Designing a nanobody against a bacterial PilT domain protein

The target is a bacterial PilT protein domain protein. The site is a largely hydrophobic surface of helices and loops, interspersed with charged side chains.

Target sequence: MDVVVDTNVVVSGLLFKGLPGRIVSLWKQRDIIPYVTREIVDEYIRVLTYPKFQLSGLEIEYLVYQEILPYVEIVKPLTRVHVVHDDPADDMFLHCALAGQVKTIISGDKHLLDVQAYKSISILDPADFLQKFSG

Starting nanobody: EVQLQESGGGLVQAGGSLRLSCAASGSISSVLFSGWYRQAPGKQREVVAVIFSDGITGYVDSVKGRFTISRDNAKNTVYLQMNSLKPEDTAVYYCNVRPPDGDFSKEWGKGTLVTVSS

This is the structural model for those sequences.
């Protein structure tokens, strides 16, 4: 099942237990396939560098090259949209989903979740996604 | 919850070797990362070497080819073999681990001092 996963779900899933951690487990089992753009990968790396996570460069490099990149499909966005007006940076996830023809975005971000759907793309929080995926 | 004790530091001449040990009070087989870090006087703590749960290792460029990180899960111990030591390696060396529940507040021990004389 093809998905786009927002930055906070990915970072939380790599570093902590809980529902985001179950999302990461699914892609490592190859039960879901996360799609990314270069911009999204750069965003994952930037957030992993935040001092509060206390990750060294070696630890970040491992997460990127061993836990993320082997499992993702990389796409190039062809169309830019302006949908998430309250947080335009979040439009990058819609650009990725459009480019990859992905129908599901997994997000914990209120601004993305408030969109609910865009064209045929559904935006679900981790709990709603996992319930539908398991069910 | 895992307590760590560093040992094996000392005074050594340039070109010499030391082996550092990090004894853990509990199992280290399930941690995300185990690592060695160092802090030279007046500098910030920096990573030296890391060993991951799958056995992959990583090294900062300044120690590649000279230092080797390893672990013994049966002894709950992480090692740093330090060869071809240089005065620039002089620092207090610390070990730490990252549990799978993502504890951000790393508790640093007292460390073990390595002094490399020219």
């Amino acid at each position: 099942m093809d998905v786009v996963v927002d930055t906070n779900v990915v970072v939380s899933g790599l570093l902590f237990k809980g529902l985001p951690g179950r999302i990461v487990s699914l892609w490592k089992q190859r039960d879901i396939i996360p799609y990314v753009t270069r911009e999204i990968v750069d965003e994952y790396i930037r957030v992993l560098t935040y001092p509060k996570f206390q990750l060294s460069g070696l630890e970040i490099e491992y997460l990127v090259y061993q836990e993320i990149l082997p499992y993702v499909e990389i796409v190039k966005p062809l169309t830019r949209v302006h949908v998430v007006h309250d947080d335009p940076a979040d439009d990058m996830f819609l650009h990725c989903a459009l480019a990859g023809q992905v129908k599901t975005i997994i997000s914990g971000d209120k601004h993305l979740l408030d969109v609910q759907a865009y064209k045929s793309i559904s935006i679900l929080d981790p709990a709603d996604f996992l319930q539908k995926f398991s069910g | 919850e895992v307590q760590l004790q560093e040992s094996g530091g000392g005074l050594v001449q340039a070109g010499g070797s030391l082996r550092l040990s990090c004894a853990a009070s509990g199992s280290i087989s399930s941690v995300l990362f185990s690592g060695w870090y160092r802090q030279a006087p007046g500098k910030q703590r920096e990573v030296v070497a890391v060993i991951f749960s799958d056995g992959i290792t990583g090294y900062v460029d300044s120690v590649k080819g000279r230092f080797t990180i390893s672990r013994d899960n049966a002894k709950n111990t992480v090692y740093l073999q330090m060869n071809s030591l240089k005065p620039e390696d002089t620092a207090v060396y610390y070990c730490n681990v990252r549990p799978p529940d993502g504890d951000f507040s790393k508790e640093w021990g007292k460390g073990t001092l390595v002094t490399v004389s020219s």

Every structure and binding outcome here is computed rather than measured. Numbering runs sequentially along each chain, without an antibody scheme, and residues belong to the nanobody unless marked as the target's.

Initially, CDR2, Phe33 of CDR1 and nearby framework residues cover the target helix bearing Leu58, Glu59 and Tyr62, while CDR3 reaches target Leu15 to Lys17, Phe53 and Gln54. Each trial modifies, and is compared with, the incumbent, the best design so far.

1. What does Gly58Lys/Pro100Thr do to the starting design? Prediction: Binding is improved, and the pair enters the incumbent. In CDR2, Gly58 only grazes target Leu58, whereas lysine's long chain lies against target Leu58 and Tyr62. In CDR3, Thr100 forms a backbone-to-backbone hydrogen bond with target Lys17, plausibly helped by the amide hydrogen that proline lacks. Either substitution could be responsible.

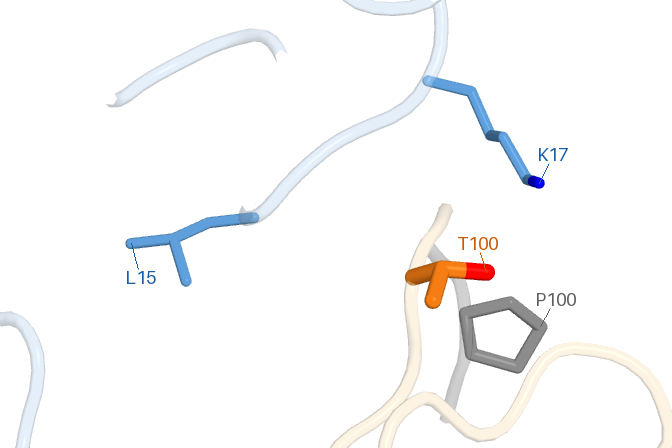
Pro100Thr beside target Leu15 and Lys17, with the old side chain gray, the new one orange and target residues blue. These views use one predicted model apiece and draw its polar contacts as dashes; some don't hold up in repeat predictions, and the text doesn't count them.

2. How does Phe33Tyr/Asp54Gly/Thr100Asn fare? Prediction: Binding is greatly reduced. In the incumbent, Phe33 rests on target Leu55 and Glu59, Asp54 hydrogen-bonds to target Tyr62, and Thr100 holds target Lys17. The variant has no reliable placement, so the loss cannot be traced to any one contact.

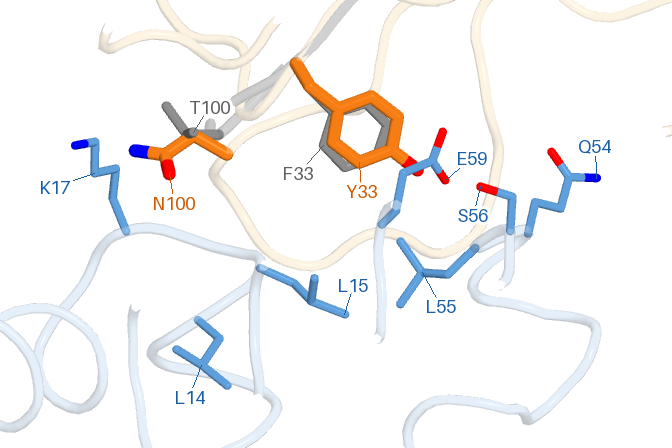
Phe33Tyr/Thr100Asn overlaid on the earlier pose, near target Lys17, Leu55 and Glu59.

3. What follows from Gly102Arg in CDR3? Prediction: It strengthens binding and is kept. Neither residue touches the target consistently, and Phe104 loses its packing on target Phe53, so contacts do not explain the gain. Loop shape or longer-range electrostatics may contribute.

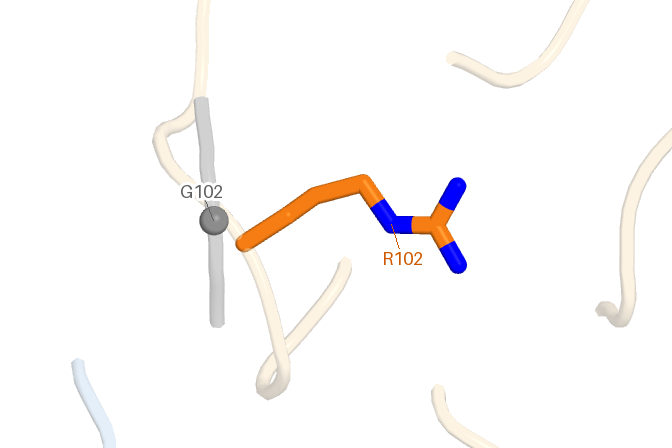
Gly102Arg, with no target residue close enough to draw.

4. What is the effect of Leu32Tyr/Phe52Leu/Asp54Thr? Prediction: Binding weakens sharply. Beforehand, Leu32 in CDR1 meets target Leu15, Phe52 in CDR2 lies on target Glu59 and Tyr62, and Asp54 bonds to that tyrosine. The variant's pose is too uncertain to show which change matters.

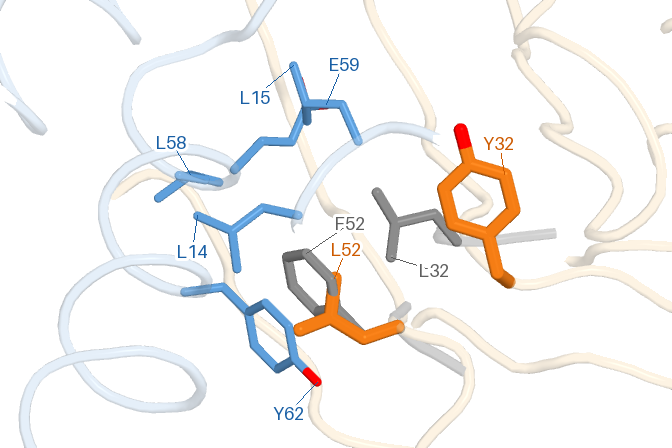
Leu32Tyr/Phe52Leu overlaid on the earlier pose, near target Leu15, Glu59 and Tyr62.

5. How does Arg98Lys in CDR3 compare? Prediction: It diminishes binding. Arginine hydrogen-bonds to the backbone of target Phe53; lysine bonds to the backbone of target Leu15 instead, and Lys106 stops packing on target Gln54. The charge is conserved, so the changed partner may be what costs binding here.

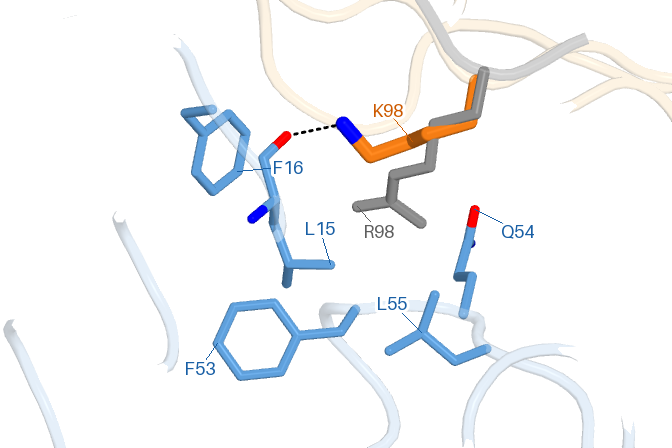
Arg98Lys with target Leu15, Phe53 and Gln54.

6. What happens with Phe52Tyr? Prediction: Binding is strongly reduced. Tyrosine stays against target Tyr62 and gains a hydrogen bond to the backbone of target Leu58, but no longer packs on target Glu59. Lys58 also loses its salt bridge to target Glu61 and its contact with target Tyr62. The added hydroxyl may crowd a tight space.

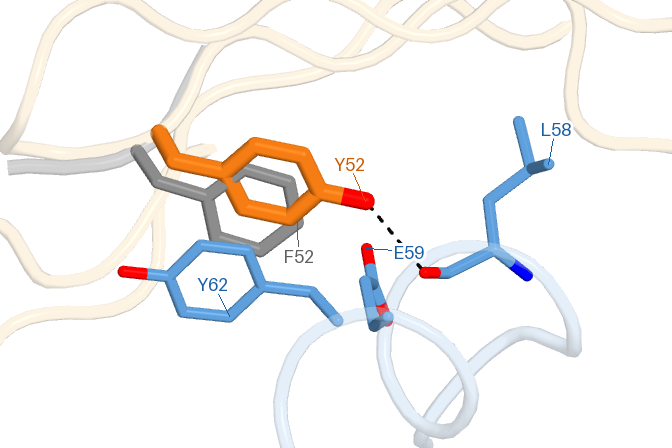
Phe52Tyr with target Leu58, Glu59 and Tyr62.

7. What comes of Phe52Met/Lys58Trp/Lys106Gln? Prediction: The combination severely weakens binding. It replaces the ring against target Tyr62, the charge paired with target Glu61, and a CDR3 residue bonded to target Gln54. No dependable pose emerges, leaving their separate effects unknown.

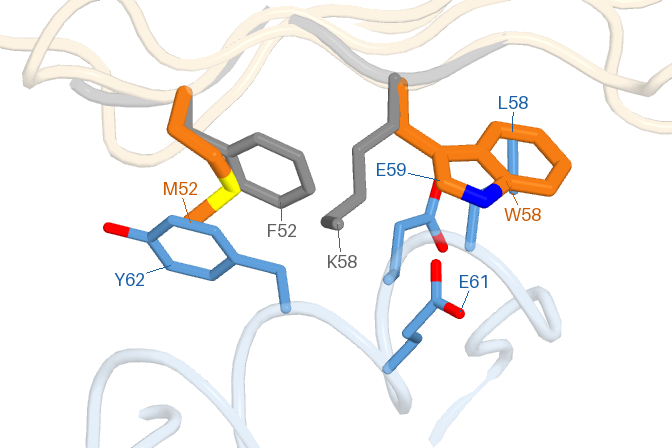
Phe52Met/Lys58Trp overlaid on the earlier pose, near target Leu58, Glu59, Glu61 and Tyr62.

8. How does the incumbent respond to Phe52Ser? Prediction: Binding is boosted, and serine carries forward. It still touches target Tyr62 but leaves target Glu59, while Phe33 trades target Leu55 for target Tyr62 and Leu63. A small side chain may let the helix settle closer to Phe33. The gain comes despite Tyr37 losing its hydrogen bond to target Glu59 and Asp54 approaching the like charge of target Glu67.

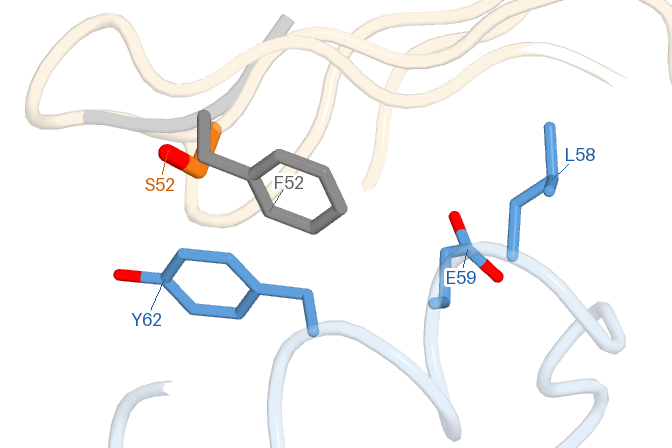
Phe52Ser with target Leu58, Glu59 and Tyr62.

9. What about Ser52Asn? Prediction: Binding is reduced. Asparagine adds a hydrogen bond to target Tyr62, but Asp54 loses its own, and Ile56 parts from target Gln66. As with tyrosine here, a larger residue seems to gain its bond at its neighbors' expense.

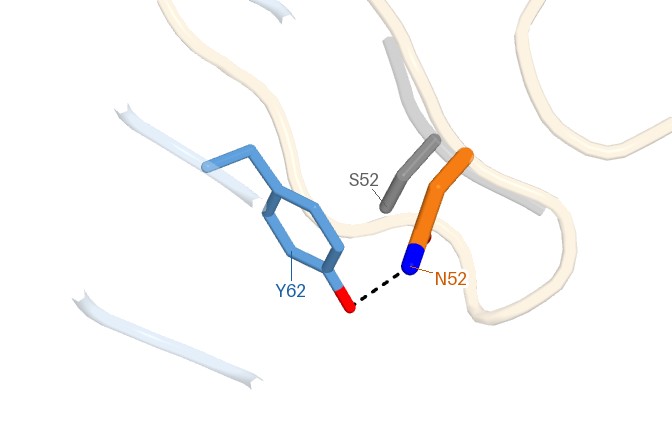
Ser52Asn beside target Tyr62.

10. What does Asp54Val in CDR2 change? Prediction: It weakens binding. Valine removes the negative charge near target Glu67, but only brushes target Tyr62, to which aspartate hydrogen-bonds. Ser52 picks up a bond to that tyrosine, apparently without making up the loss.

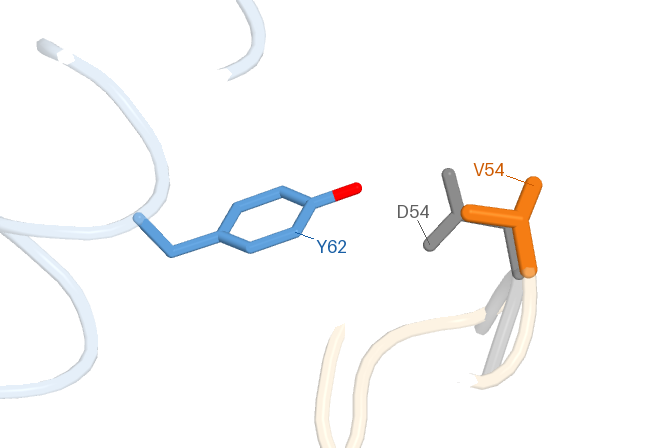
Asp54Val beside target Tyr62.

11. How does Phe33Tyr fare alone? Prediction: Binding is drastically diminished. Phenylalanine nestles against target Glu59, Tyr62 and Leu63, whereas the tyrosine variant cannot be placed with confidence. This spot probably lacks room or a partner for a hydroxyl, which could also account for trial 2.

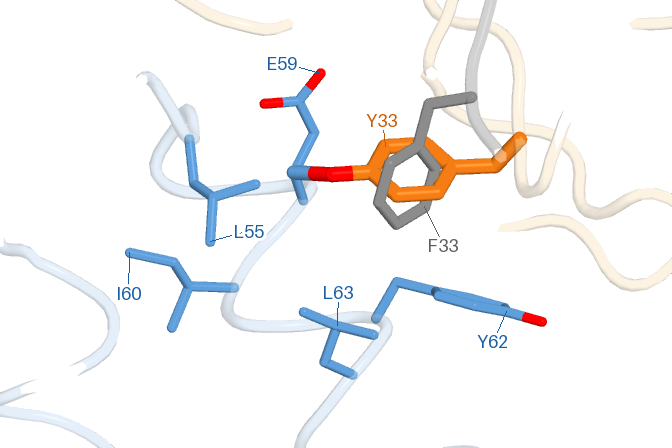
Phe33Tyr with target Leu55, Glu59, Tyr62 and Leu63.

12. What results from Arg102Asp? Prediction: Binding is reduced. Arginine has no lasting target contact; aspartate skims target Phe16, and Phe104 gains packing on target Lys52. These contacts offer no explanation, although together with trial 3 the result suggests a preference for positive charge.

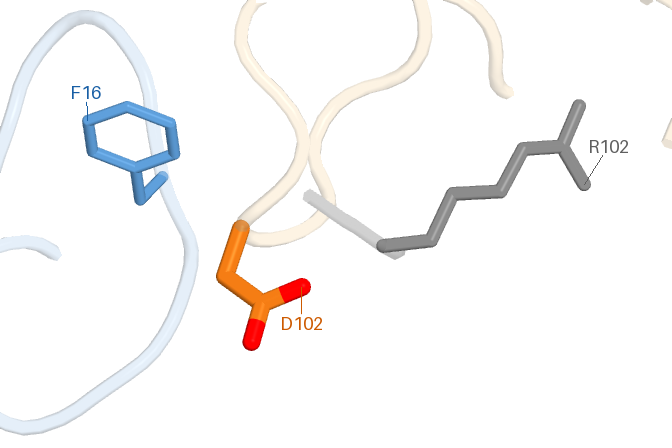
Arg102Asp near target Phe16, with the old binder overlaid on the new pose.

13. What does Leu32Phe bring? Prediction: It diminishes binding. Leucine touches target Leu15, and phenylalanine extends this to target Leu14 and Leu63. The wider contact does not explain the decline; perhaps the rigid ring fits less comfortably.

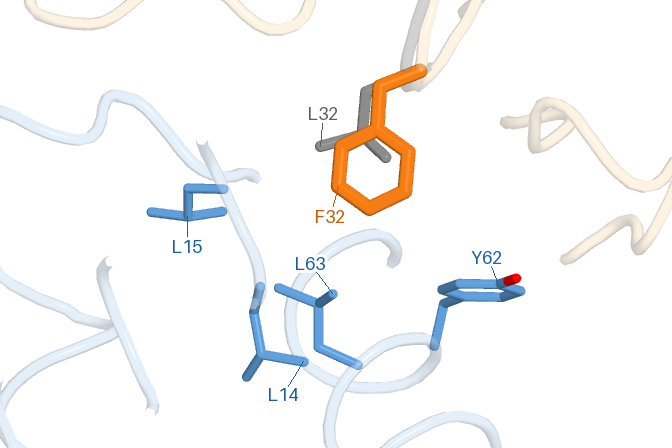
Leu32Phe with target Leu14, Leu15 and Leu63.

14. How does Lys106Leu compare? Prediction: Binding is essentially unchanged, and the incumbent stays. Leucine retains the packing on target Gln54 without the hydrogen bonds that Lys106 makes there, suggesting that those bonds and the charge add little.

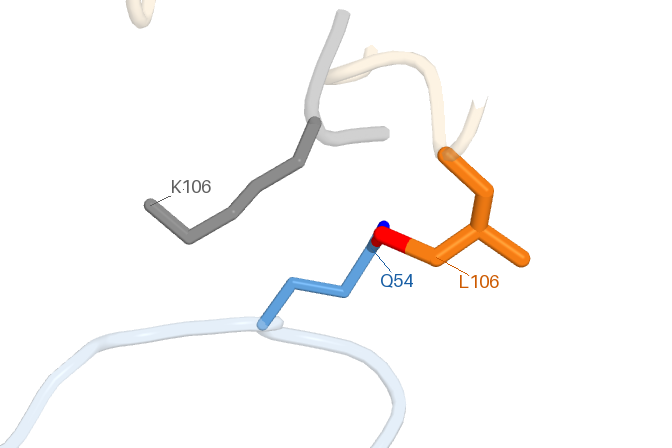
Lys106Leu beside target Gln54, with the old binder overlaid on the new pose.

15. What is the outcome of Lys58Phe? Prediction: Binding weakens. Both side chains lie against target Leu58, Glu61 and Tyr62, and the ring also reaches target Gln66. Lysine probably suits this patch because it combines a flexible hydrocarbon stem with a positive tip near the glutamate.

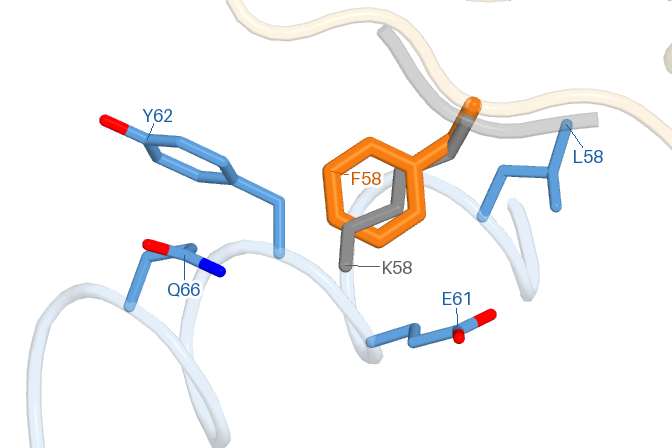
Lys58Phe with target Leu58, Glu61, Tyr62 and Gln66.

16. What does Ser30Asn/Arg98Lys/Pro99Arg do? Prediction: Binding is greatly improved, and all three are adopted. Arg98 contacts target Leu55 and the backbone of target Phe53; Lys98 keeps the leucine contact, bonds to the backbone of target Gln54 and forms a salt bridge with target Glu59. Tyr37 regains its bond to that glutamate, and Phe33 returns to target Leu55. In CDR1, Asn30 loses serine's faint contact with target Lys17, while Arg99 just reaches target Leu15, which proline does not. Arg98Lys alone reduces predicted binding in trial 5, so its effect may depend on these companions or on Ser52. No single substitution can be credited.

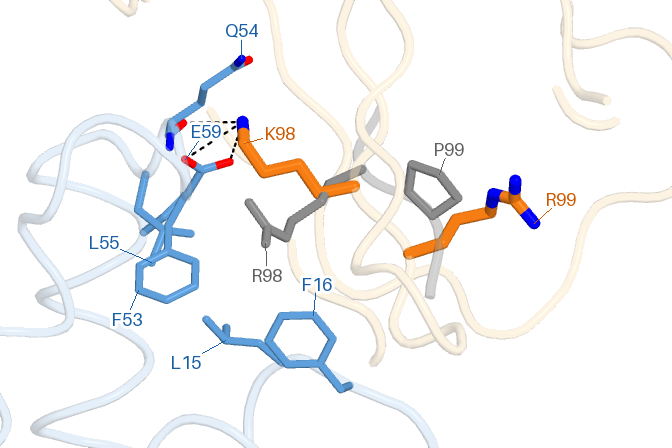
Arg98Lys/Pro99Arg with target Leu15, Phe53, Gln54, Leu55 and Glu59.

The best design overall carries Ser30Asn/Phe52Ser/Gly58Lys/Arg98Lys/Pro99Arg/Pro100Thr/Gly102Arg. Its interface is modelled confidently, and its predicted binding is far stronger than the starting design's.

Final nanobody: EVQLQESGGGLVQAGGSLRLSCAASGSISNVLFSGWYRQAPGKQREVVAVISSDGITKYVDSVKGRFTISRDNAKNTVYLQMNSLKPEDTAVYYCNVKRTDRDFSKEWGKGTLVTVSS

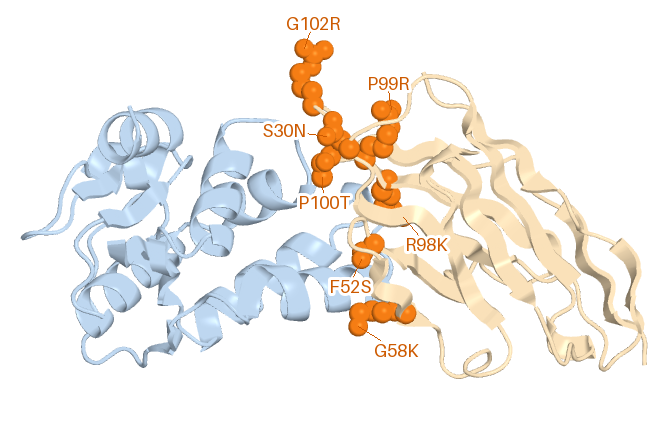
The final complex, with the target pale blue, the nanobody pale orange and side chains that differ from the start as orange spheres.

Against this target, the predictions favor hydrophobic packing bordered by matched polar groups. Phe33 covers target Leu55, Glu59, Tyr62 and Leu63, and needs a ring without a hydroxyl. Target Tyr62 is best met by a small serine at 52 and a hydrogen-bonding aspartate at 54. Lysines at 58 and 98 pair with target Glu61 and Glu59, although Lys98 is favored only in its final context. Arginine is preferred at 102 despite making no steady contact.

The final model also has contacts never tested by substitution: Val47 and Val50 on target Leu58, Tyr37 bonded to target Glu59, the Asp101 backbone bonded to target Lys17, and Phe104 on target Leu15, Phe16, Phe53 and Leu55.

The predictions argue against tyrosine at 33, larger residues at 52, valine at 54, phenylalanine at 32 or 58, and aspartate at 102. An added contact often accompanies weaker predicted binding, so each is best judged alongside what its neighbors give up.